Scientist: What is the target, and where does the binder sit?

Colleague: It is an SRPBCC domain-containing protein from Micrococcaceae. The site combines aromatic and methionine side chains on helices and strands with loops rich in acidic residues.

Scientist: The target sequence is: MREAHGSTQLHEGKSRIVITRSVAVSPQRLWETFTDATALAGWIGVLRTDEATGTRTFAMLEGGAESDPEELDVTRCRAPHELEYTTTSKYGGWGMGLVIRPAAGGCELEFHQVLGDADDPRNMGPGWEYYMQRAIAHALGEDPDEVAWDEFYPALADAYAAAPGQP

The starting 73-residue minibinder, our first template, is: KKLSKETVKKFIKALRDLPPPGPTGKFLISKVDPDSDDAFEALKRLLEFMARANPDKKEKFEKLRKELVEAAR

This is the structural model for those sequences.
């Protein structure tokens, strides 16, 4: 049975999903896995930059199909260690971030997503664990498509409901 | 077209309860805000994406899309 690598946490009055992983690749390799458009397409989706405006959009991939694109705004970037960003459409958006720290044997990854009122951590937590595992597989030169959704949901949902809305 | 918040929540629940849902579809349903004036379009586009991404379940997603359109008339 897969155990959770994260939880729902309260941070400055807001709930967030936080996931931590030890990864046996360099900080730079993991940074590229999260920031390079070719790498992203291998495990989560398509990052496009409009050359005329510099506007970035992101669409998720499944079954060869793209979701509706959302505008992606980088709000903090200190390569290869810190990235904060938002995705926004007229239907809403998400705030996310990651920190990559050097560690013995590779690096430590910490990922978070800020939860809004409509976000269900019992779905979001396992969903991000699934995608983090796909990212790690890509970084290790393994096949992200070998990562099985059924190992994450609903199996990990209760781990993320354990601290909803803590004061 | 606009839907009541309660109707949007019913469709969100229906999408989450479709077994087995695709991982991207289940993940993206969390972006739909029931209080948004654009919730109908968000759900419609999501259902269209899910049908394209899951050809083996296309009829289930198209049925839900038709129900959504009818609920919004």

Colleague: All structures and effects here come from computation, not experiment. Each candidate modifies the template, meaning the best design so far.

Scientist: What happens with binder Ser30 to Tyr in helix 2, loop Asp38 to Trp, and Arg45 to Gln and Phe49 to Lys in helix 3?

Colleague: Predicted affinity falls sharply, and no reliable pose emerges. Losing Arg45's salt bridge to target Asp68 and Phe49's loop packing may contribute.

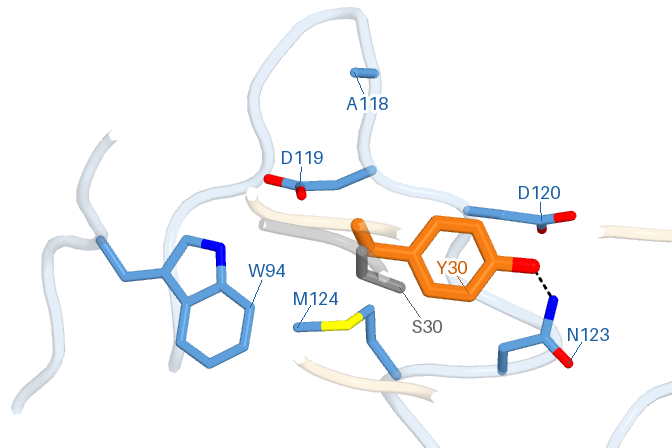
Ser30 to Tyr, old side chain gray and new orange, with target Asp120, Asn123 and Met124 in blue. These views use one predicted model apiece and draw its polar contacts as dashes; a bond that most other predictions lack is treated as absent in the text.

Scientist: And Arg16 to Glu in helix 1, with Ala53 to Phe in helix 3?

Colleague: The pair is computed to be very unfavorable, leaving placement uncertain. Glu16 might repel target Asp120, and phenylalanine might crowd target Glu62, where Ala53 rests.

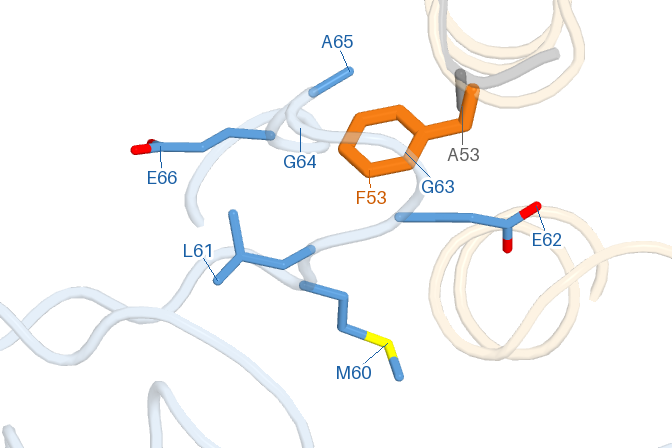
Ala53 to Phe, overlaid on the template's pose, near target Glu62 and Ala65.

Scientist: What about Phe27 to His in helix 2, Asp38 to Asn, Arg45 to Gln and Ala53 to Val?

Colleague: They are predicted to impair binding severely, with no dependable complex. Phe27 sits among target Met60, Trp94, Trp128 and Tyr131, a hydrophobic pocket that probably suits polar histidine poorly.

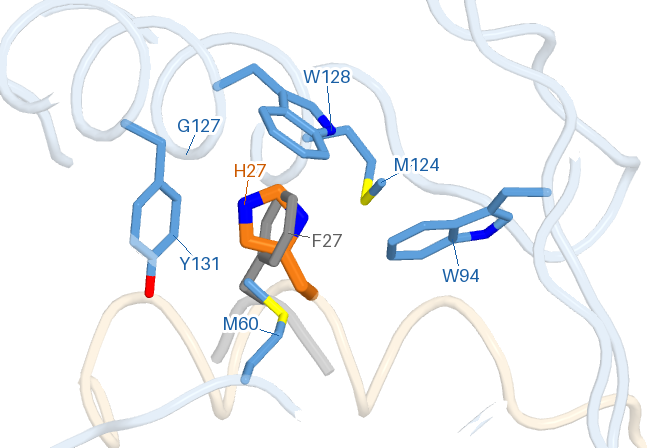
Phe27 to His among target Met60, Trp94, Trp128 and Tyr131.

Scientist: Arg16 to Met, Lys26 to Glu in helix 2, Arg45 to Lys and Phe49 to Trp?

Colleague: The predicted effect is negative, although Trp49 adds hydrogen bonds to the target backbone. Glu26 loses target Tyr153. Lys45 still pairs with target Asp68, but leaves Tyr91 and approaches the like-charged Lys90.

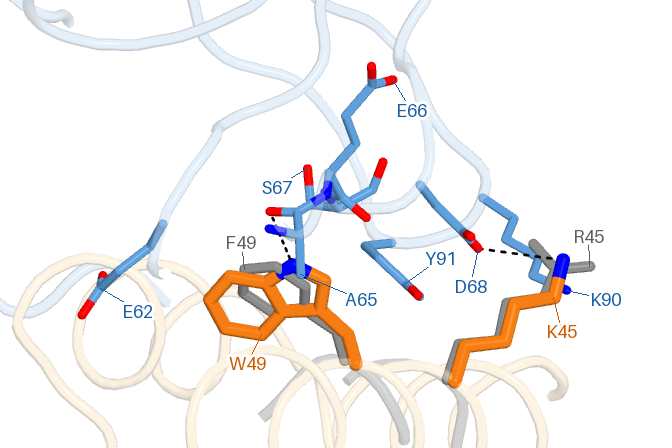
Phe49 to Trp and Arg45 to Lys beside target Glu66, Asp68 and Lys90.

Scientist: How does Ile12 to Lys in helix 1 fare with Ser30 to Asn?

Colleague: Predicted affinity rises greatly, and this becomes the template. Lys12 makes no lasting target contact, and Asn30 lies against target Met124 as serine did. Binder Arg16 now engages target Asn123 and Tyr153, and Phe27 reaches target Trp149. The benefit may be indirect, and neither substitution can be credited alone.

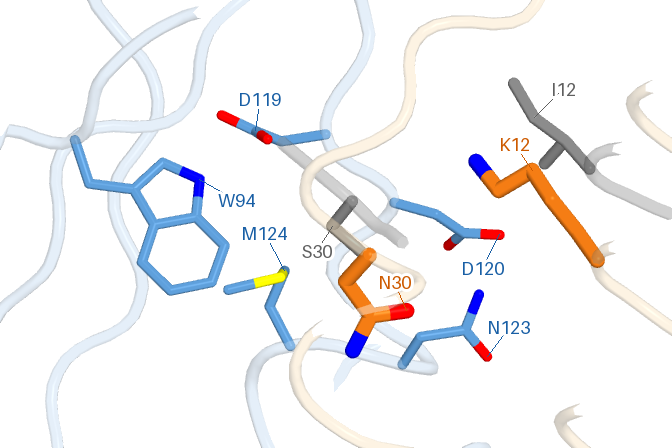
Ser30 to Asn and Ile12 to Lys, with target Asn123 and Met124.

Scientist: Lys26 to Asp and Lys31 to Glu, both in helix 2?

Colleague: That is computed to be strongly unfavorable. Asp26 hydrogen-bonds to target Trp149, but Lys31's salt bridge to target Glu70 disappears. Two new carboxylates probably suit this acidic site poorly.

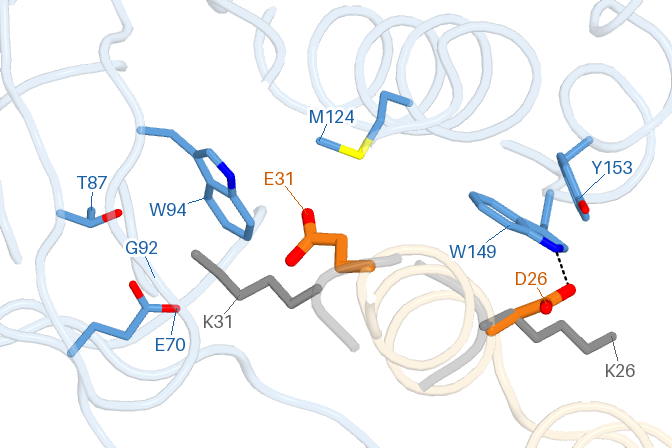
Lys31 to Glu and Lys26 to Asp, with target Glu70, Trp94 and Trp149.

Scientist: Phe27 to Pro with Ala53 to Val?

Colleague: Predicted affinity falls steeply, without a trustworthy pose. Proline removes the pocket-filling ring and, lacking a backbone amide hydrogen, may distort helix 2.

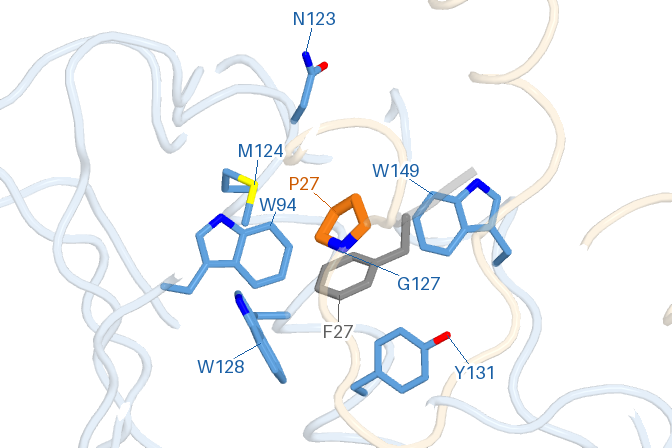
Phe27 to Pro, overlaid on the template's pose, among target Trp94, Trp128 and Tyr131.

Scientist: What of Lys31 to Gly, loop Asp33 to Glu, and Phe49 to Tyr and Arg52 to Glu in helix 3?

Colleague: The predicted effect is strongly negative, and the binder cannot be placed reliably. Glycine cannot bridge to target Glu70, nor can glutamate replace Arg52's hydrogen bond to the target's Glu66 backbone. Either loss could matter.

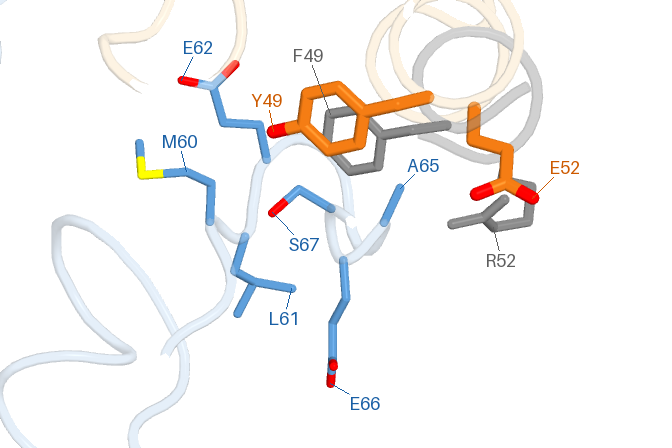
Phe49 to Tyr and Arg52 to Glu beside target Ala65, Glu66 and Ser67.

Scientist: Thr24 to Ala and Phe27 to Leu, in helix 2?

Colleague: Predicted binding is about unchanged, so the template stays. Ala24 keeps the backbone hydrogen bond to target Glu62. Leu27 gives up target Met60, Trp94 and Trp149 but touches Met124, Gly127, Trp128 and Tyr131, suggesting the pocket does not require a ring.

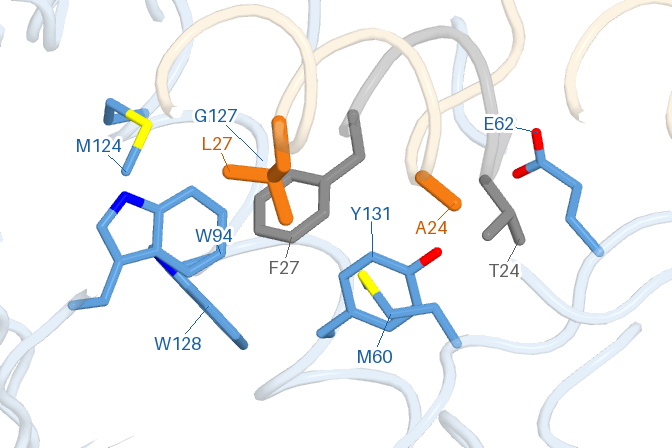
Phe27 to Leu and Thr24 to Ala, with target Glu62, Trp128 and Tyr131.

Scientist: Thr24 to Pro, Lys26 to Gln, Phe27 to Met and Asn30 to Glu?

Colleague: This candidate is predicted to impair binding greatly. Met27 contacts the same pocket residues as leucine, but Pro24 loses the hydrogen bonds to target Glu62 and Tyr131. Glu30 gains hydrogen bonds, yet its charge beside target Asp119 and Asp120 may be costly.

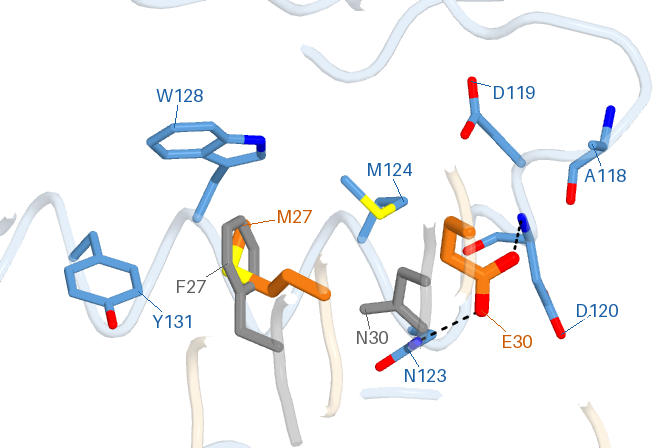
Phe27 to Met and Asn30 to Glu, with target Asp119, Asp120 and Trp128.

Scientist: Loop Pro20 to Ala, with Asn30 to Gln?

Colleague: Predicted affinity falls. The longer Gln30 trades target Met124 for Asn123, and binder Thr24 loses a hydrogen bond to target Glu62. Pro20 only grazes the target, though its rigidity may help shape the binder's loop.

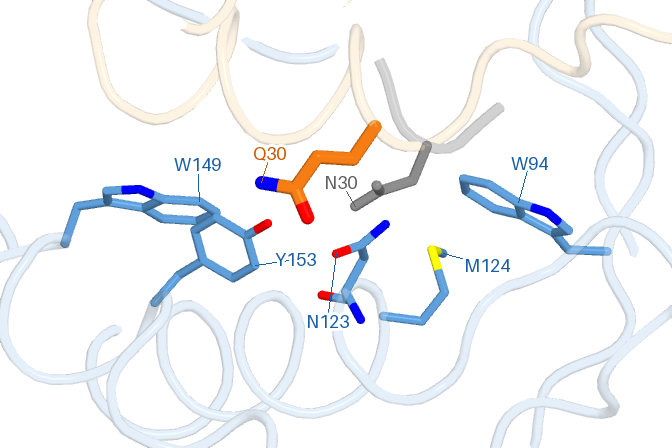
Asn30 to Gln near target Asn123 and Met124.

Scientist: Arg16 to Leu, Lys26 to Val, Phe27 to Leu and Asp38 to Phe?

Colleague: Together they are predicted to improve binding, and all carry into the new template. Val26 adds target Asn123 and Tyr153 to its Trp149 contact, and Phe38 covers target Lys90 as well as Tyr91. Leu27 occupies the pocket, while Leu16 has less contact than arginine did. Binder Pro21 gains a backbone hydrogen bond to target Trp149. Broader nonpolar packing plausibly helps, but no substitution is isolated.

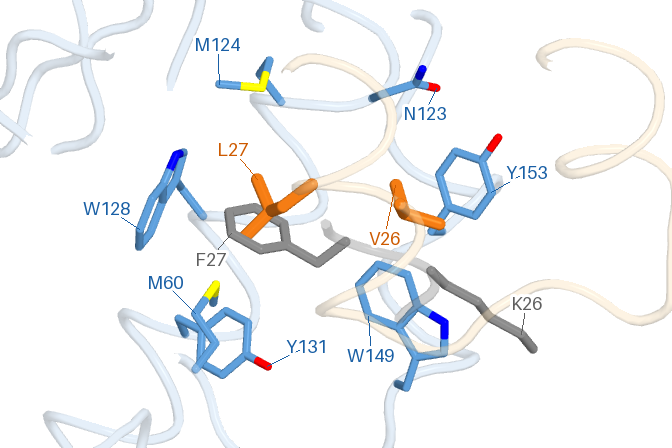
Phe27 to Leu and Lys26 to Val, with target Trp128, Trp149 and Tyr153.

Scientist: And loop Gly22 to Ser, with Lys44 to Ala in helix 3?

Colleague: The predicted effect is neutral, and neither is kept. Ser22 hydrogen-bonds to target Glu62 without evident benefit, while position 44 stays out of the interface.

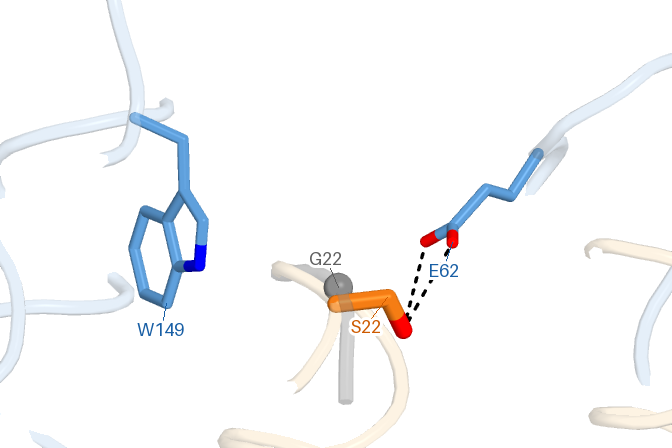
Gly22 to Ser near target Glu62 and Trp149.

Scientist: Ile29 to Val in helix 2 and Phe40 to Tyr in helix 3?

Colleague: Predicted affinity holds level, so the template stands. Before and after, position 29 merely brushes target Asn123 and position 40 has no persistent contact.

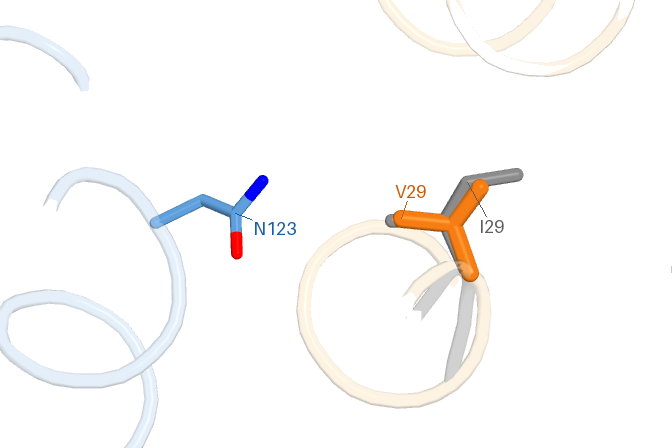
Ile29 to Val beside target Asn123.

Scientist: Thr24 to Pro with Asn30 to Tyr?

Colleague: This is computed to be highly unfavorable. Pro24 loses target Met60 and the hydrogen bonds to Glu62. Tyr30 bonds to target Asn123, but forfeits the hydrogen bond Asn30 makes to the target's Asp120 backbone in this template. Since alanine was tolerated at 24, proline's missing amide hydrogen is a suspect.

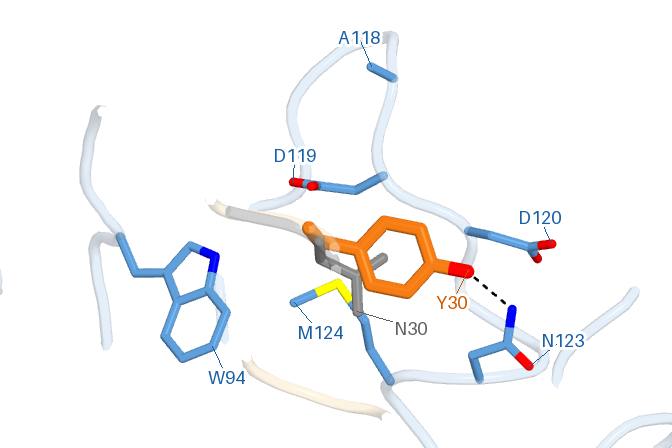
Asn30 to Tyr among target Asp119, Asp120, Asn123 and Met124.

Scientist: How about Gly22 to Asn, Pro23 to Phe in helix 2, Lys31 to Tyr, and Ala42 to Val in helix 3?

Colleague: Predicted affinity falls a long way. Asn22 and Tyr31 add hydrogen bonds, Phe23 reaches target Pro126, and Val42 stays on target Tyr91. Losing the salt bridge to target Glu70 and Thr24's backbone bond to target Glu62 may outweigh those additions.

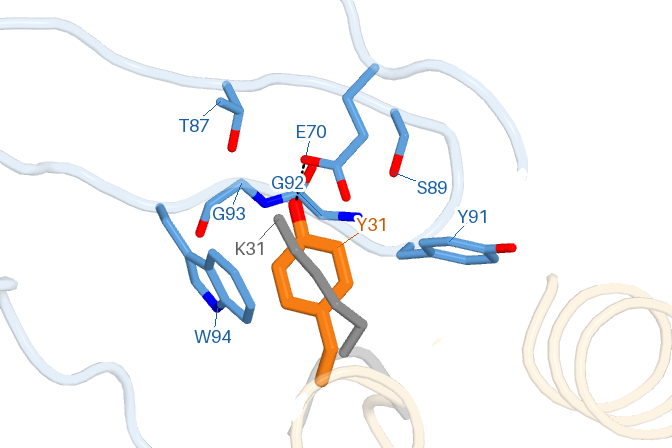
Lys31 to Tyr near target Glu70, Gly92, Gly93 and Trp94.

Scientist: Leu16 to Tyr, Gly22 to Tyr, Thr24 to Met and Phe49 to Asp?

Colleague: A large negative effect is predicted, with no convincing pose. Added bulk may crowd the start of helix 2, and Asp49 would face an acidic target loop.

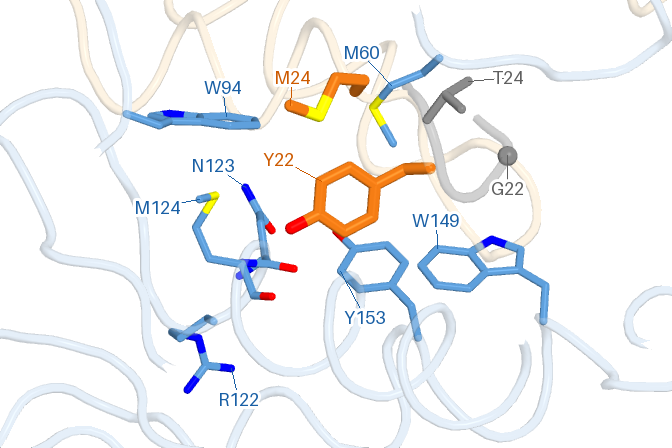
Thr24 to Met and Gly22 to Tyr, overlaid on the template's pose, with target Met60 and Trp149.

Scientist: Pro23 to Tyr and Leu28 to Val in helix 2, plus Glu41 to Asp and Ala42 to Lys in helix 3?

Colleague: They are predicted to impair binding. Tyr23 keeps proline's partners, and Lys42 gains a salt bridge to target Asp68. However, the shorter Asp41 loses one to target Lys90, Val28 scarcely reaches target Met60, and binder Pro21 loses its bond to target Trp149.

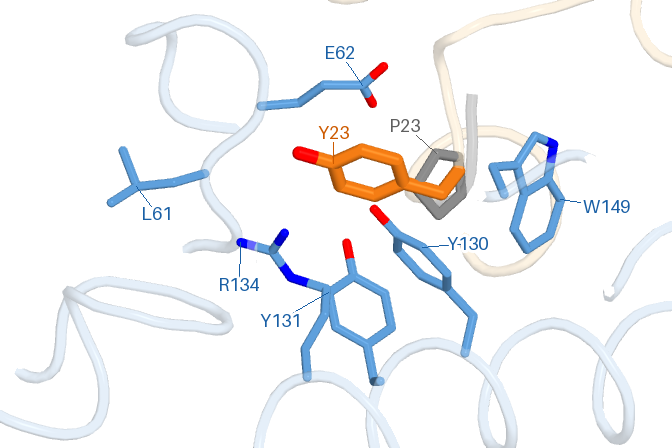
Pro23 to Tyr among target Glu62, Tyr130, Tyr131 and Trp149.

Scientist: Leu27 to Tyr with Leu28 to Val?

Colleague: The pair is computed to be very unfavorable. Tyr27 exchanges target Gly127 and Tyr131 for Met60 and Trp94, and Val28 loses target Met60. Phenylalanine fitted at 27, so the hydroxyl may be unwelcome, though shortening residue 28 could also be responsible.

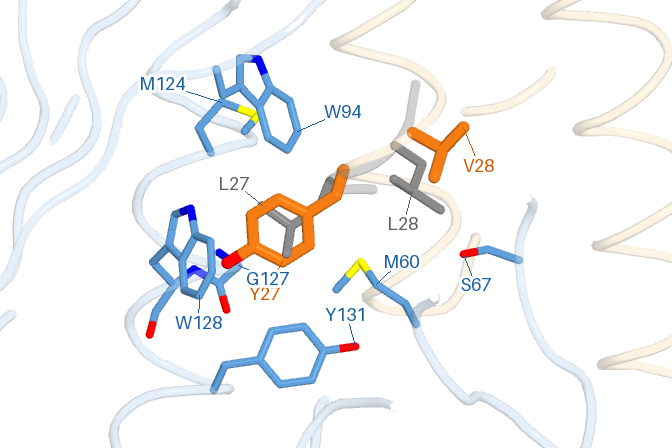
Leu27 to Tyr and Leu28 to Val, with target Met60, Trp94 and Trp128.

Scientist: Which design is best overall?

Colleague: The template carrying Lys12, Leu16, Val26, Leu27, Asn30 and Phe38, which has a confidently modelled interface and far better predicted binding than the start: KKLSKETVKKFKKALLDLPPPGPTGVLLINKVDPDSDFAFEALKRLLEFMARANPDKKEKFEKLRKELVEAAR

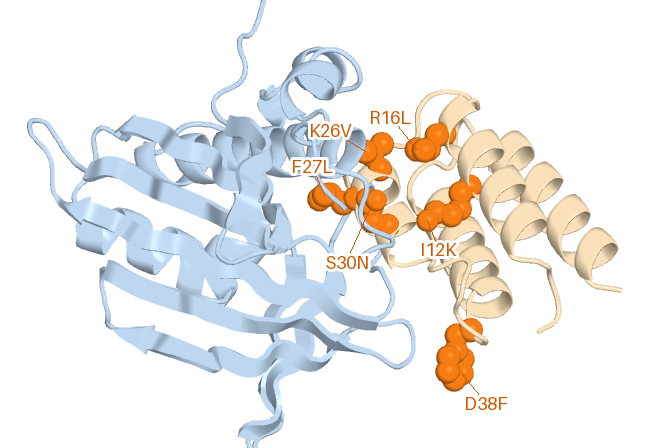
The final complex, target pale blue and binder pale orange, with side chains that differ from the start as orange spheres.

Scientist: So what does this target want from a binder?

Colleague: The substitutions come in groups, so individual preferences are inferred. In helix 2, the predictions favor Pro23 against the target's aromatics, a small residue at 24 whose backbone bonds to target Glu62, and valine at 26 by target Trp149. They favor leucine or phenylalanine at 27 in the pocket, Leu28 on target Met60, compact Asn30 by target Met124, and Lys31 paired with target Glu70.

Further along, they favor Phe38 and Glu41 against target Lys90 and Tyr91, Arg45 paired with target Asp68, and Phe49 and Arg52 along the target's Glu66 loop. They disfavor proline at 24 or 27, polar rings in the pocket, a shorter residue at 28, longer ones at 30, and new acids facing the target's acidic residues.